A binder for this site on phosphoribosyl-ATP pyrophosphohydrolase, from the Parcubacteria group, faces a mixed chemical problem. Exposed phenylalanines, leucines and a valine lie beside a stretch rich in glutamate and lysine, so one small protein must cover nonpolar surface while accommodating nearby charges. Nothing here is measured: the structures are predictions, and every binding outcome is inferred from them.

Target sequence: MRTREDYIKDFHEAFGVDVHSDPTVQLLKLRRTLIDEETKELFADIDTAISCLEAGKEVPRELYANTLKELADVQVVVSSMSVAVKPLKELDTAFKRVHESNMSKLGADGKPIHRADGKVLKGPNYASPDLSDLVS

Starting binder, a 67-residue minibinder: SRRERLRAGLARLRHLARILPRLVERYHEAVAAGDEEGRAELAEQIEGINAVIDNIKETIRRYRRQQ

Folding the sequences together gives this model.
Amino acid sequence: MRTREDYIKDFHEAFGVDVHSDPTVQLLKLRRTLIDEETKELFADIDTAISCLEAGKEVPRELYANTLKELADVQVVVSSMSVAVKPLKELDTAFKRVHESNMSKLGADGKPIHRADGKVLKGPNYASPDLSDLVS
Amino acid sequence: SRRERLRAGLARLRHLARILPRLVERYHEAVAAGDEEGRAELAEQIEGINAVIDNIKETIRRYRRQQ
């Protein structure tokens, strides 16, 4: 029912952060910076977990808990950009269309079609996502 | 509720406070390297984040006055 963007819109409205604003260079740079920095935090936790596993050690539960928090934080900053920047406001609909397109890569028998190297090929019902109406 | 919004605002401030030091460090690196374009871009990024922080702080102050 309520989307991630609905929750984030409530926050932006309550705290005076951009909601459906016309894009400016400054706004886009701000939002790009926030996503970049948040992704770096997630990658640092992932890299630590990888190092644990390469050393033959268990990854501590606390590290997984923090990694899950970082995943949620990445979702927050992505949704925040969608809420802040008017032409990008329909992210939930865009996500569903991308999902439908991905599911259309299945073959007529409902199974993936594989290339000899294992890559999944586009099935006969493949449809590219069209998002042009969402940005008008 | 007002309490939930206050907690969300404080959490967002802590979040942004983790990001700023990295940008400030890169700003100083750009100054040391004589990278004038990089310095100016990082200053703009820092200013934008500070503006968001200021808005959140003002709203938190408002919630605390209203109890």

The binder presents two helices to the site. Each trial mutates the best design so far, called the template, and is compared with it. Residues belong to the binder unless identified as the target's.

## Trial 1

With glutamate in place of Arg61, predicted binding is essentially unchanged. Neither side chain holds a steady contact with the target, which probably explains why this helix 2 position tolerates a charge reversal. The starting design remains the template.

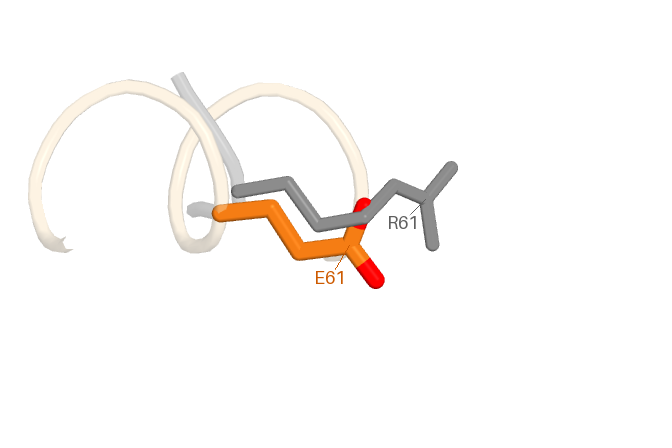
Glutamate in place of Arg61, with the old side chain gray and the new one orange; target residues, blue in the close-ups, are too distant to appear here. Only one of the repeated predictions is pictured each time, with dashes for its possible hydrogen bonds; the text goes by what most predictions agree on, which may be fewer bonds.

## Trial 2

Lysine in place of Arg5, valine in place of Arg22 and valine in place of Ile60 together reduce predicted binding. The variant cannot be placed reliably on the target. In the template, Arg5 rests against target Ala14 and Phe15, Arg22 forms salt bridges with target Glu37 and Glu41, and Ile60 grazes target Phe15. Losing the salt bridges is a plausible cause, but the mutations cannot be separated, and none is kept.

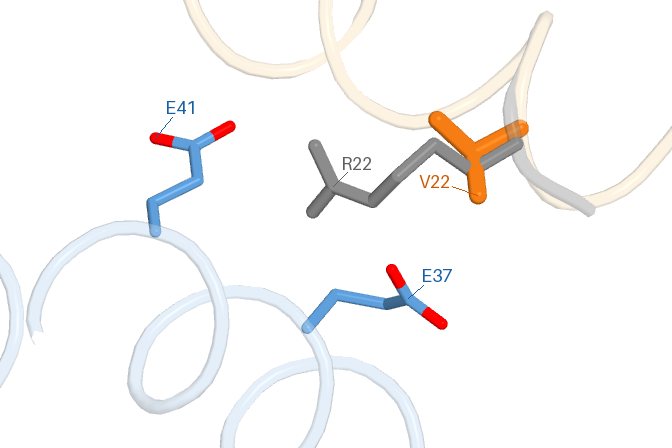
Valine in place of Arg22, overlaid on the template's pose, with target Glu37 and Glu41.

## Trial 3

Glutamine in place of Arg22, alone, greatly reduces predicted binding and leaves the pose uncertain. Besides its salt bridges, this helix 1 arginine donates a hydrogen bond to the backbone of target Glu37. Glutamine can also donate hydrogen bonds but is shorter and neutral, suggesting that the target's glutamates need arginine's reach and charged tip. Arg22 stays.

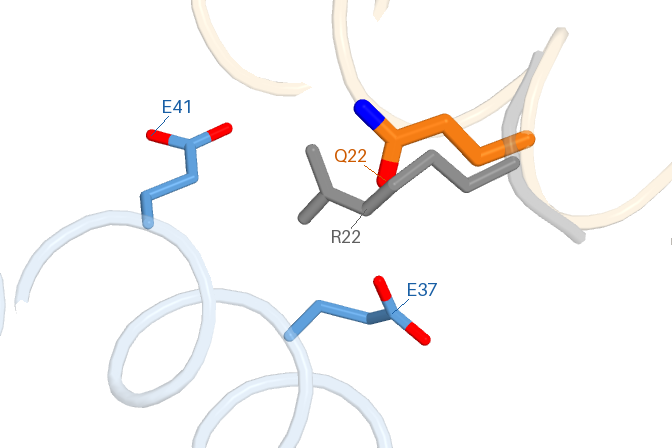
Glutamine in place of Arg22, overlaid on the template's pose, with target Glu37 and Glu41.

## Trial 4

Predicted binding is reduced by aspartate in place of Leu16, and no dependable pose emerges. Leu16, on helix 1, only brushes target Leu34. A carboxylate may be costly in these nonpolar surroundings or may disturb the binder's own fold. The leucine is retained.

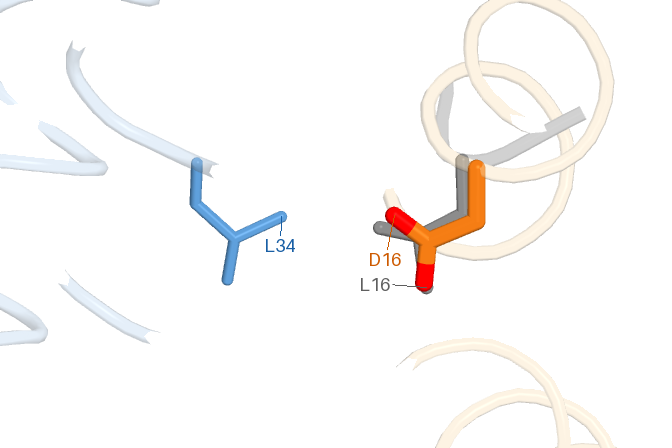
Aspartate in place of Leu16, overlaid on the template's pose, with target Leu34.

## Trial 5

Alanine in place of Glu25 leaves predicted binding about the same. Neither residue engages the target consistently from this helix 1 position. Elsewhere, His15 stops packing against target Glu38 at no evident cost. The template is unaltered.

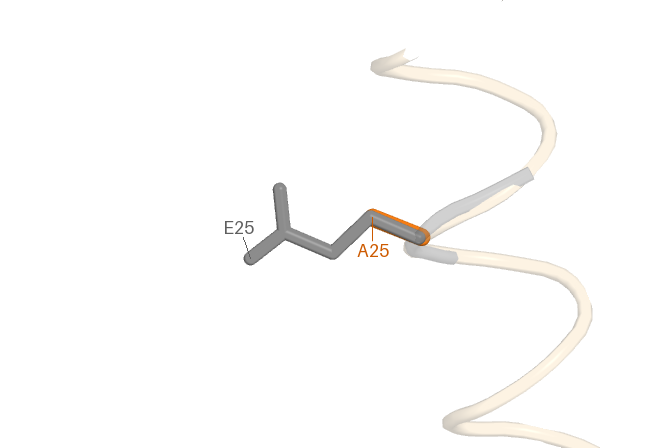
Alanine in place of Glu25, with no target residue near enough to draw.

## Trial 6

Combining methionine in place of Arg5, lysine in place of Arg18 and histidine in place of Leu23 reduces predicted binding. Met5 keeps contact with target Phe15 but not Ala14. Lys18 preserves the salt bridge to target Glu41, and His23 adds target Glu37 to the existing contact with target Thr33. Elsewhere, Arg22 loses its hydrogen bond to the target backbone, and Ile49 leaves target Leu34. These losses may outweigh the gain, though no single mutation can be blamed. The set is dropped.

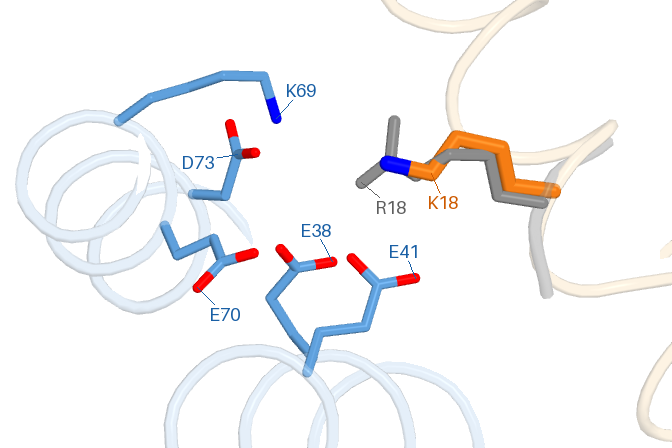
Lysine in place of Arg18, with target Glu38, Glu41, Lys69, Glu70 and Asp73.

## Trial 7

Combining tyrosine in place of Arg5, leucine in place of Val52 and arginine in place of Asn55 improves predicted binding. Tyr5 lays an aromatic ring against target Ala14 and Phe15, where the arginine sat. On helix 2, Leu52 packs against target Val17, which the shorter valine hardly reached. Position 55 exchanges a hydrogen bond to the backbone of target Gly16 for a salt bridge with target Asp18. Each change is chemically reasonable, but the credit belongs to the set, which becomes the template.

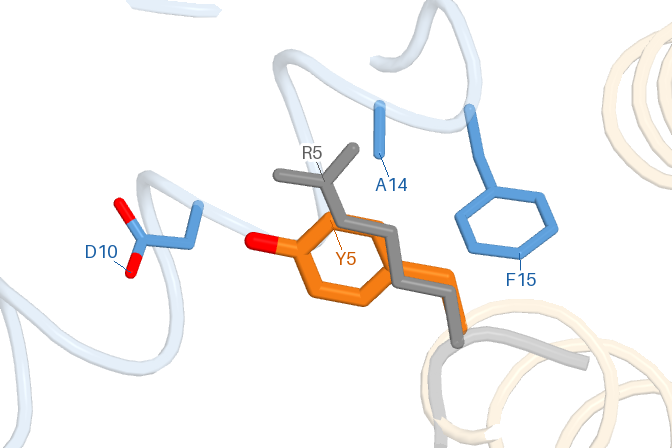
Tyrosine in place of Arg5, with target Asp10, Ala14 and Phe15.

## Trial 8

With valine in place of Ile49, predicted binding is roughly unchanged. The isoleucine sits against target Leu34, whereas valine, one carbon smaller, only skims target Leu30, Thr33 and Leu34. Close packing here appears to contribute little. The template keeps Ile49.

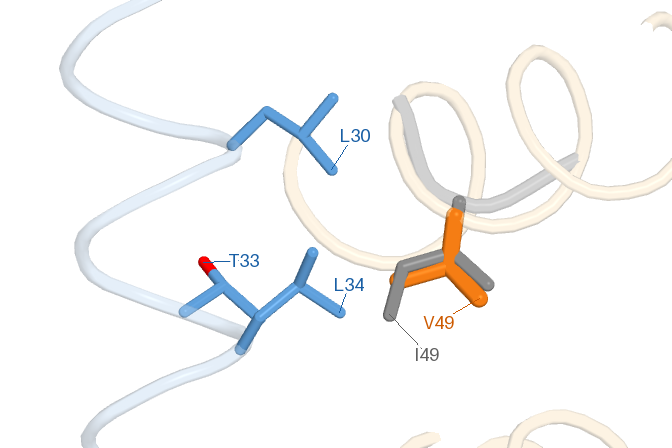
Valine in place of Ile49, with target Leu30, Thr33 and Leu34.

## Trial 9

Phenylalanine in place of Tyr5, valine in place of Ile19 and glutamine in place of Leu52 sharply reduce predicted binding, with no reliable pose. In the template these positions meet target Ala14 and Phe15, Glu37, and Val17, respectively. A polar amide facing target Val17 could be unfavorable, but the lost hydroxyl at 5 and the shorter side chain at 19 may also matter. All are discarded.

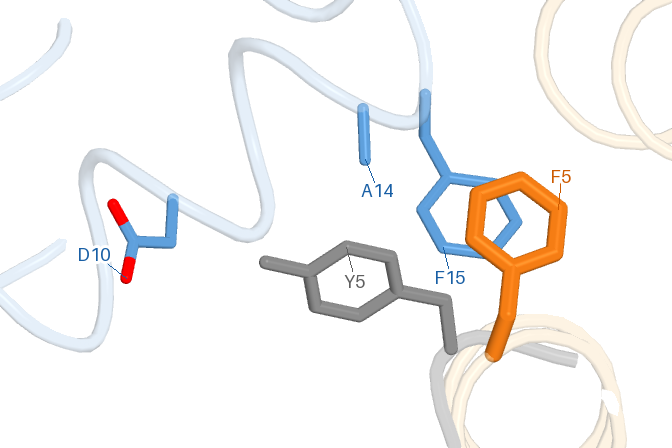
Phenylalanine in place of Tyr5, with target Asp10, Ala14 and Phe15.

## Trial 10

Predicted binding is improved by methionine in place of Ile56. The template's isoleucine packs only against target Phe15, while methionine also reaches target Phe11 and Val17. Its longer, unbranched chain probably fits this nonpolar cluster better. Nearby, Leu52 gains contact with target Leu30, and Tyr5 replaces Tyr63 as the hydrogen-bond partner of the target's Ala14 backbone. Met56 enters the template.

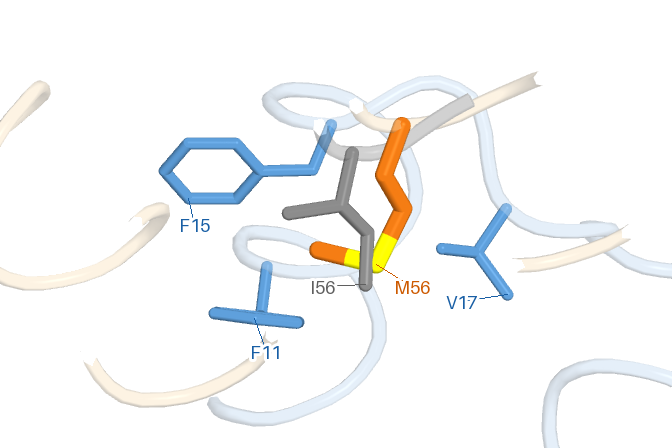
Methionine in place of Ile56, with target Phe11, Phe15 and Val17.

## Trial 11

With phenylalanine in place of Tyr5, serine in place of Gln45 and valine in place of Ile49, predicted binding is reduced. Phe5 preserves the ring packing but lacks the hydroxyl that bonds to the backbone of target Ala14. Ser45 gains a hydrogen bond to target Thr33, and Val49 loosens the contact with target Leu34. Because Val49 is tolerated in trial 8, suspicion falls on the other mutations, though neither is isolated. The template stands.

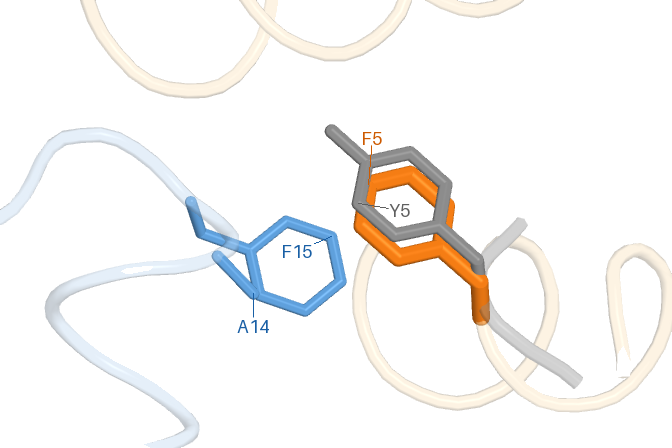
Phenylalanine in place of Tyr5, with target Ala14 and Phe15.

## Trial 12

Alanine in place of Tyr5 reduces predicted binding. Alanine still touches target Phe15 but gives up both the packing and the hydrogen bond with target Ala14. Ala8 and Met56 also lose contact with target Phe15, and a renewed bond from Tyr63 to the target's Ala14 backbone does not compensate. The tyrosine seems to help seat this end of the interface, and it stays.

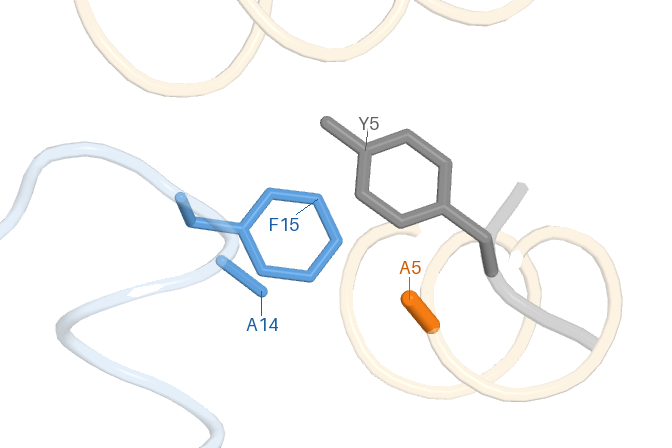
Alanine in place of Tyr5, with target Ala14 and Phe15.

## Trial 13

Phenylalanine in place of Arg18 greatly reduces predicted binding. The arginine lies near the like charge of target Lys69, so removing it might seem helpful. However, the ring makes only glancing contact with target Glu41, and the hydrogen bond from Tyr5 to target Ala14 disappears. The largely acidic surroundings probably favor a positive side chain, consistent with the salt bridge to target Glu41 that both arginine and lysine form in earlier models. Arg18 is kept.

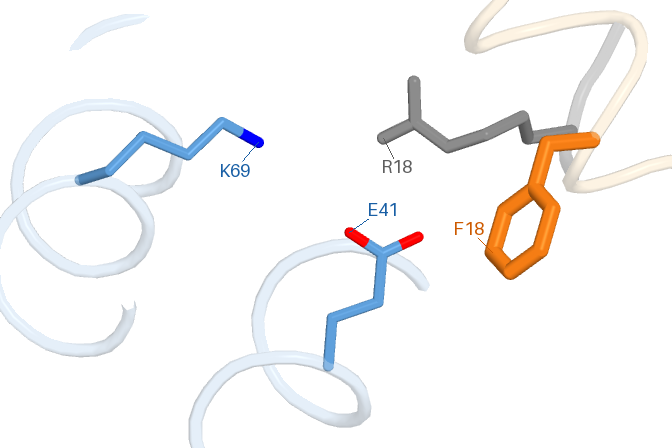
Phenylalanine in place of Arg18, with target Glu41 and Lys69.

## Trial 14

Predicted binding is strongly reduced with tryptophan in place of Arg12. Like the arginine, tryptophan packs against target Phe11, and it also reaches target Val76 and Val77. Meanwhile, Ala8 loses target Phe15 and Thr59 loses target Gly16. The added nonpolar contact brings no net benefit, and the contacts do not clearly explain so large a decline. The mutation is set aside.

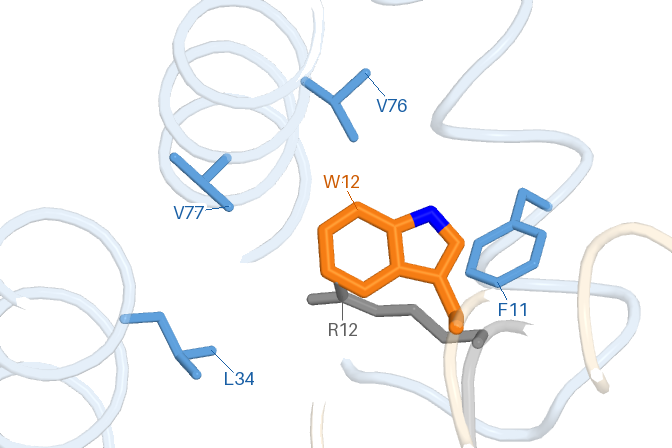
Tryptophan in place of Arg12, with target Phe11, Leu34, Val76 and Val77.

## Trial 15

Lysine in place of Arg22, asparagine in place of Arg26 and alanine in place of Leu52 greatly reduce predicted binding, leaving no trustworthy pose. In the template, both arginines pair with target Glu37, Arg22 also pairs with target Glu41, and Leu52 covers target Val17 and Leu30. The variant probably weakens charged and nonpolar contacts at once, so it cannot show whether lysine alone would serve at 22. None is carried forward.

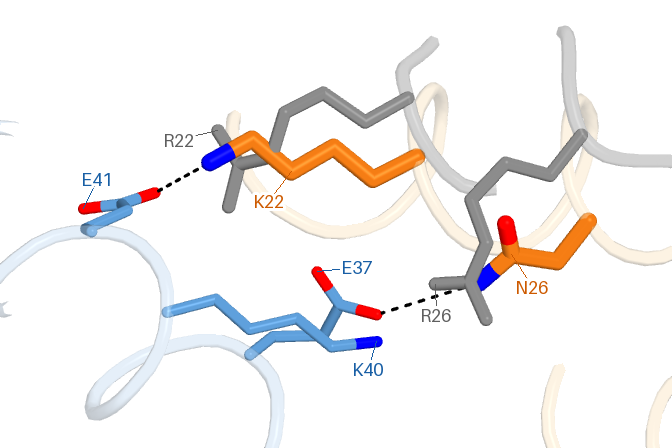
Lysine in place of Arg22 and asparagine in place of Arg26, overlaid on the template's pose, with target Glu37, Lys40 and Glu41.

## Trial 16

With alanine in place of Gly9, predicted binding is much reduced. Glycine scarcely meets target Phe15, whereas the new methyl group presses against target Phe11 and Phe15. Ala8 shifts from target Phe15 to Phe11, and Tyr5 loses its hydrogen bond to target Ala14. Although alanine generally stabilizes helices, glycine may be what lets helix 1 approach these rings closely. Gly9 remains.

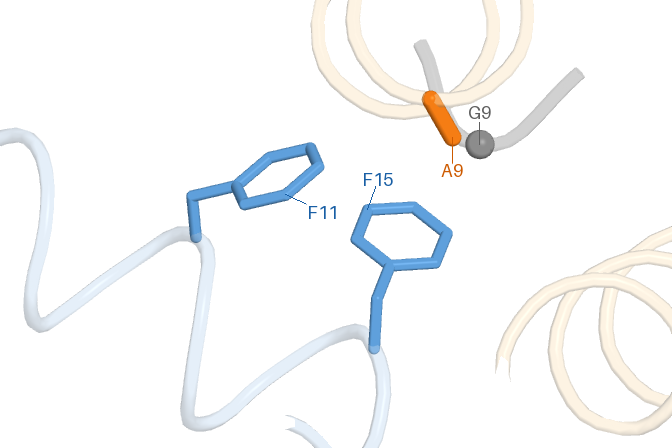
Alanine in place of Gly9, with target Phe11 and Phe15.

## Trial 17

Leucine in place of Gly48 improves predicted binding. The glycine lies at the fringe of target Leu30, while leucine packs against target Gln26, Lys29 and Leu30. Unlike position 9, this helix 2 position appears to have room to fill, and the carbon stems of glutamine and lysine can offer nonpolar surface. Leu48 joins the template.

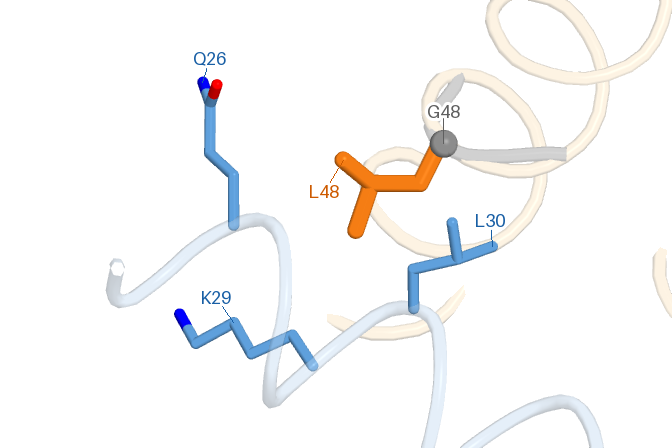
Leucine in place of Gly48, with target Gln26, Lys29 and Leu30.

## Trial 18

Methionine in place of Arg12 greatly reduces predicted binding. Both residues pack against target Phe11, so the contacts offer no explanation. Since tryptophan also fares poorly here, arginine's charge or polar tip may matter more than bulk. Arg12 is retained.

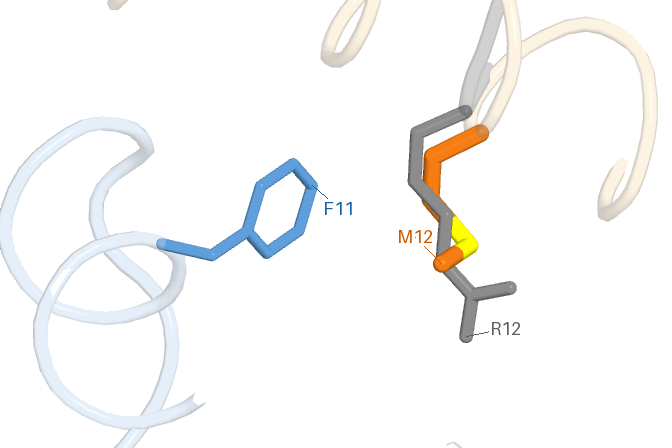
Methionine in place of Arg12, with target Phe11.

## The resulting design

The best design is the template from trial 17, which differs from the start by Tyr5, Leu48, Leu52, Arg55 and Met56. Its predicted binding is greatly improved over the starting binder, and its interface is modelled with confidence.

Final sequence: SRREYLRAGLARLRHLARILPRLVERYHEAVAAGDEEGRAELAEQIELINALIDRMKETIRRYRRQQ

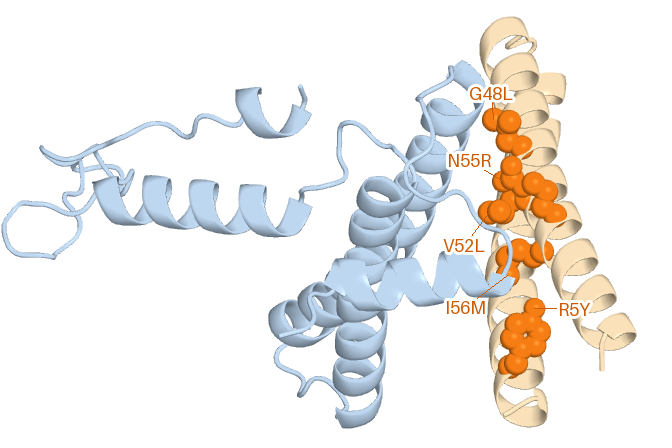
The final complex, with the target pale blue, the binder pale orange and the side chains that differ from the start as orange spheres.

## What the target asks of a binder

The predictions favor nonpolar side chains along helix 2: methionine at 56 against target Phe11, Phe15 and Val17, and leucine at 48 against target Gln26, Lys29 and Leu30. Leucine at 52 and an arginine at 55 paired with target Asp18 fit this surface, though neither is tested alone. On helix 1, they favor tyrosine at 5 for packing and hydrogen bonding at target Ala14, glycine at 9, and arginine at 12.

Near target Glu37 and Glu41, the predictions favor arginine at 18 and 22, with Arg26 adding a salt bridge whose separate value is unknown. Positions 25 and 61 tolerate the mutations tried, and 49 accepts valine. The changes to avoid are removing the charge at 12, 18 or 22, putting aspartate at 16, shrinking Tyr5 to alanine and enlarging Gly9. Extra nonpolar contact is predicted to help where space appears available and the surrounding interface is preserved.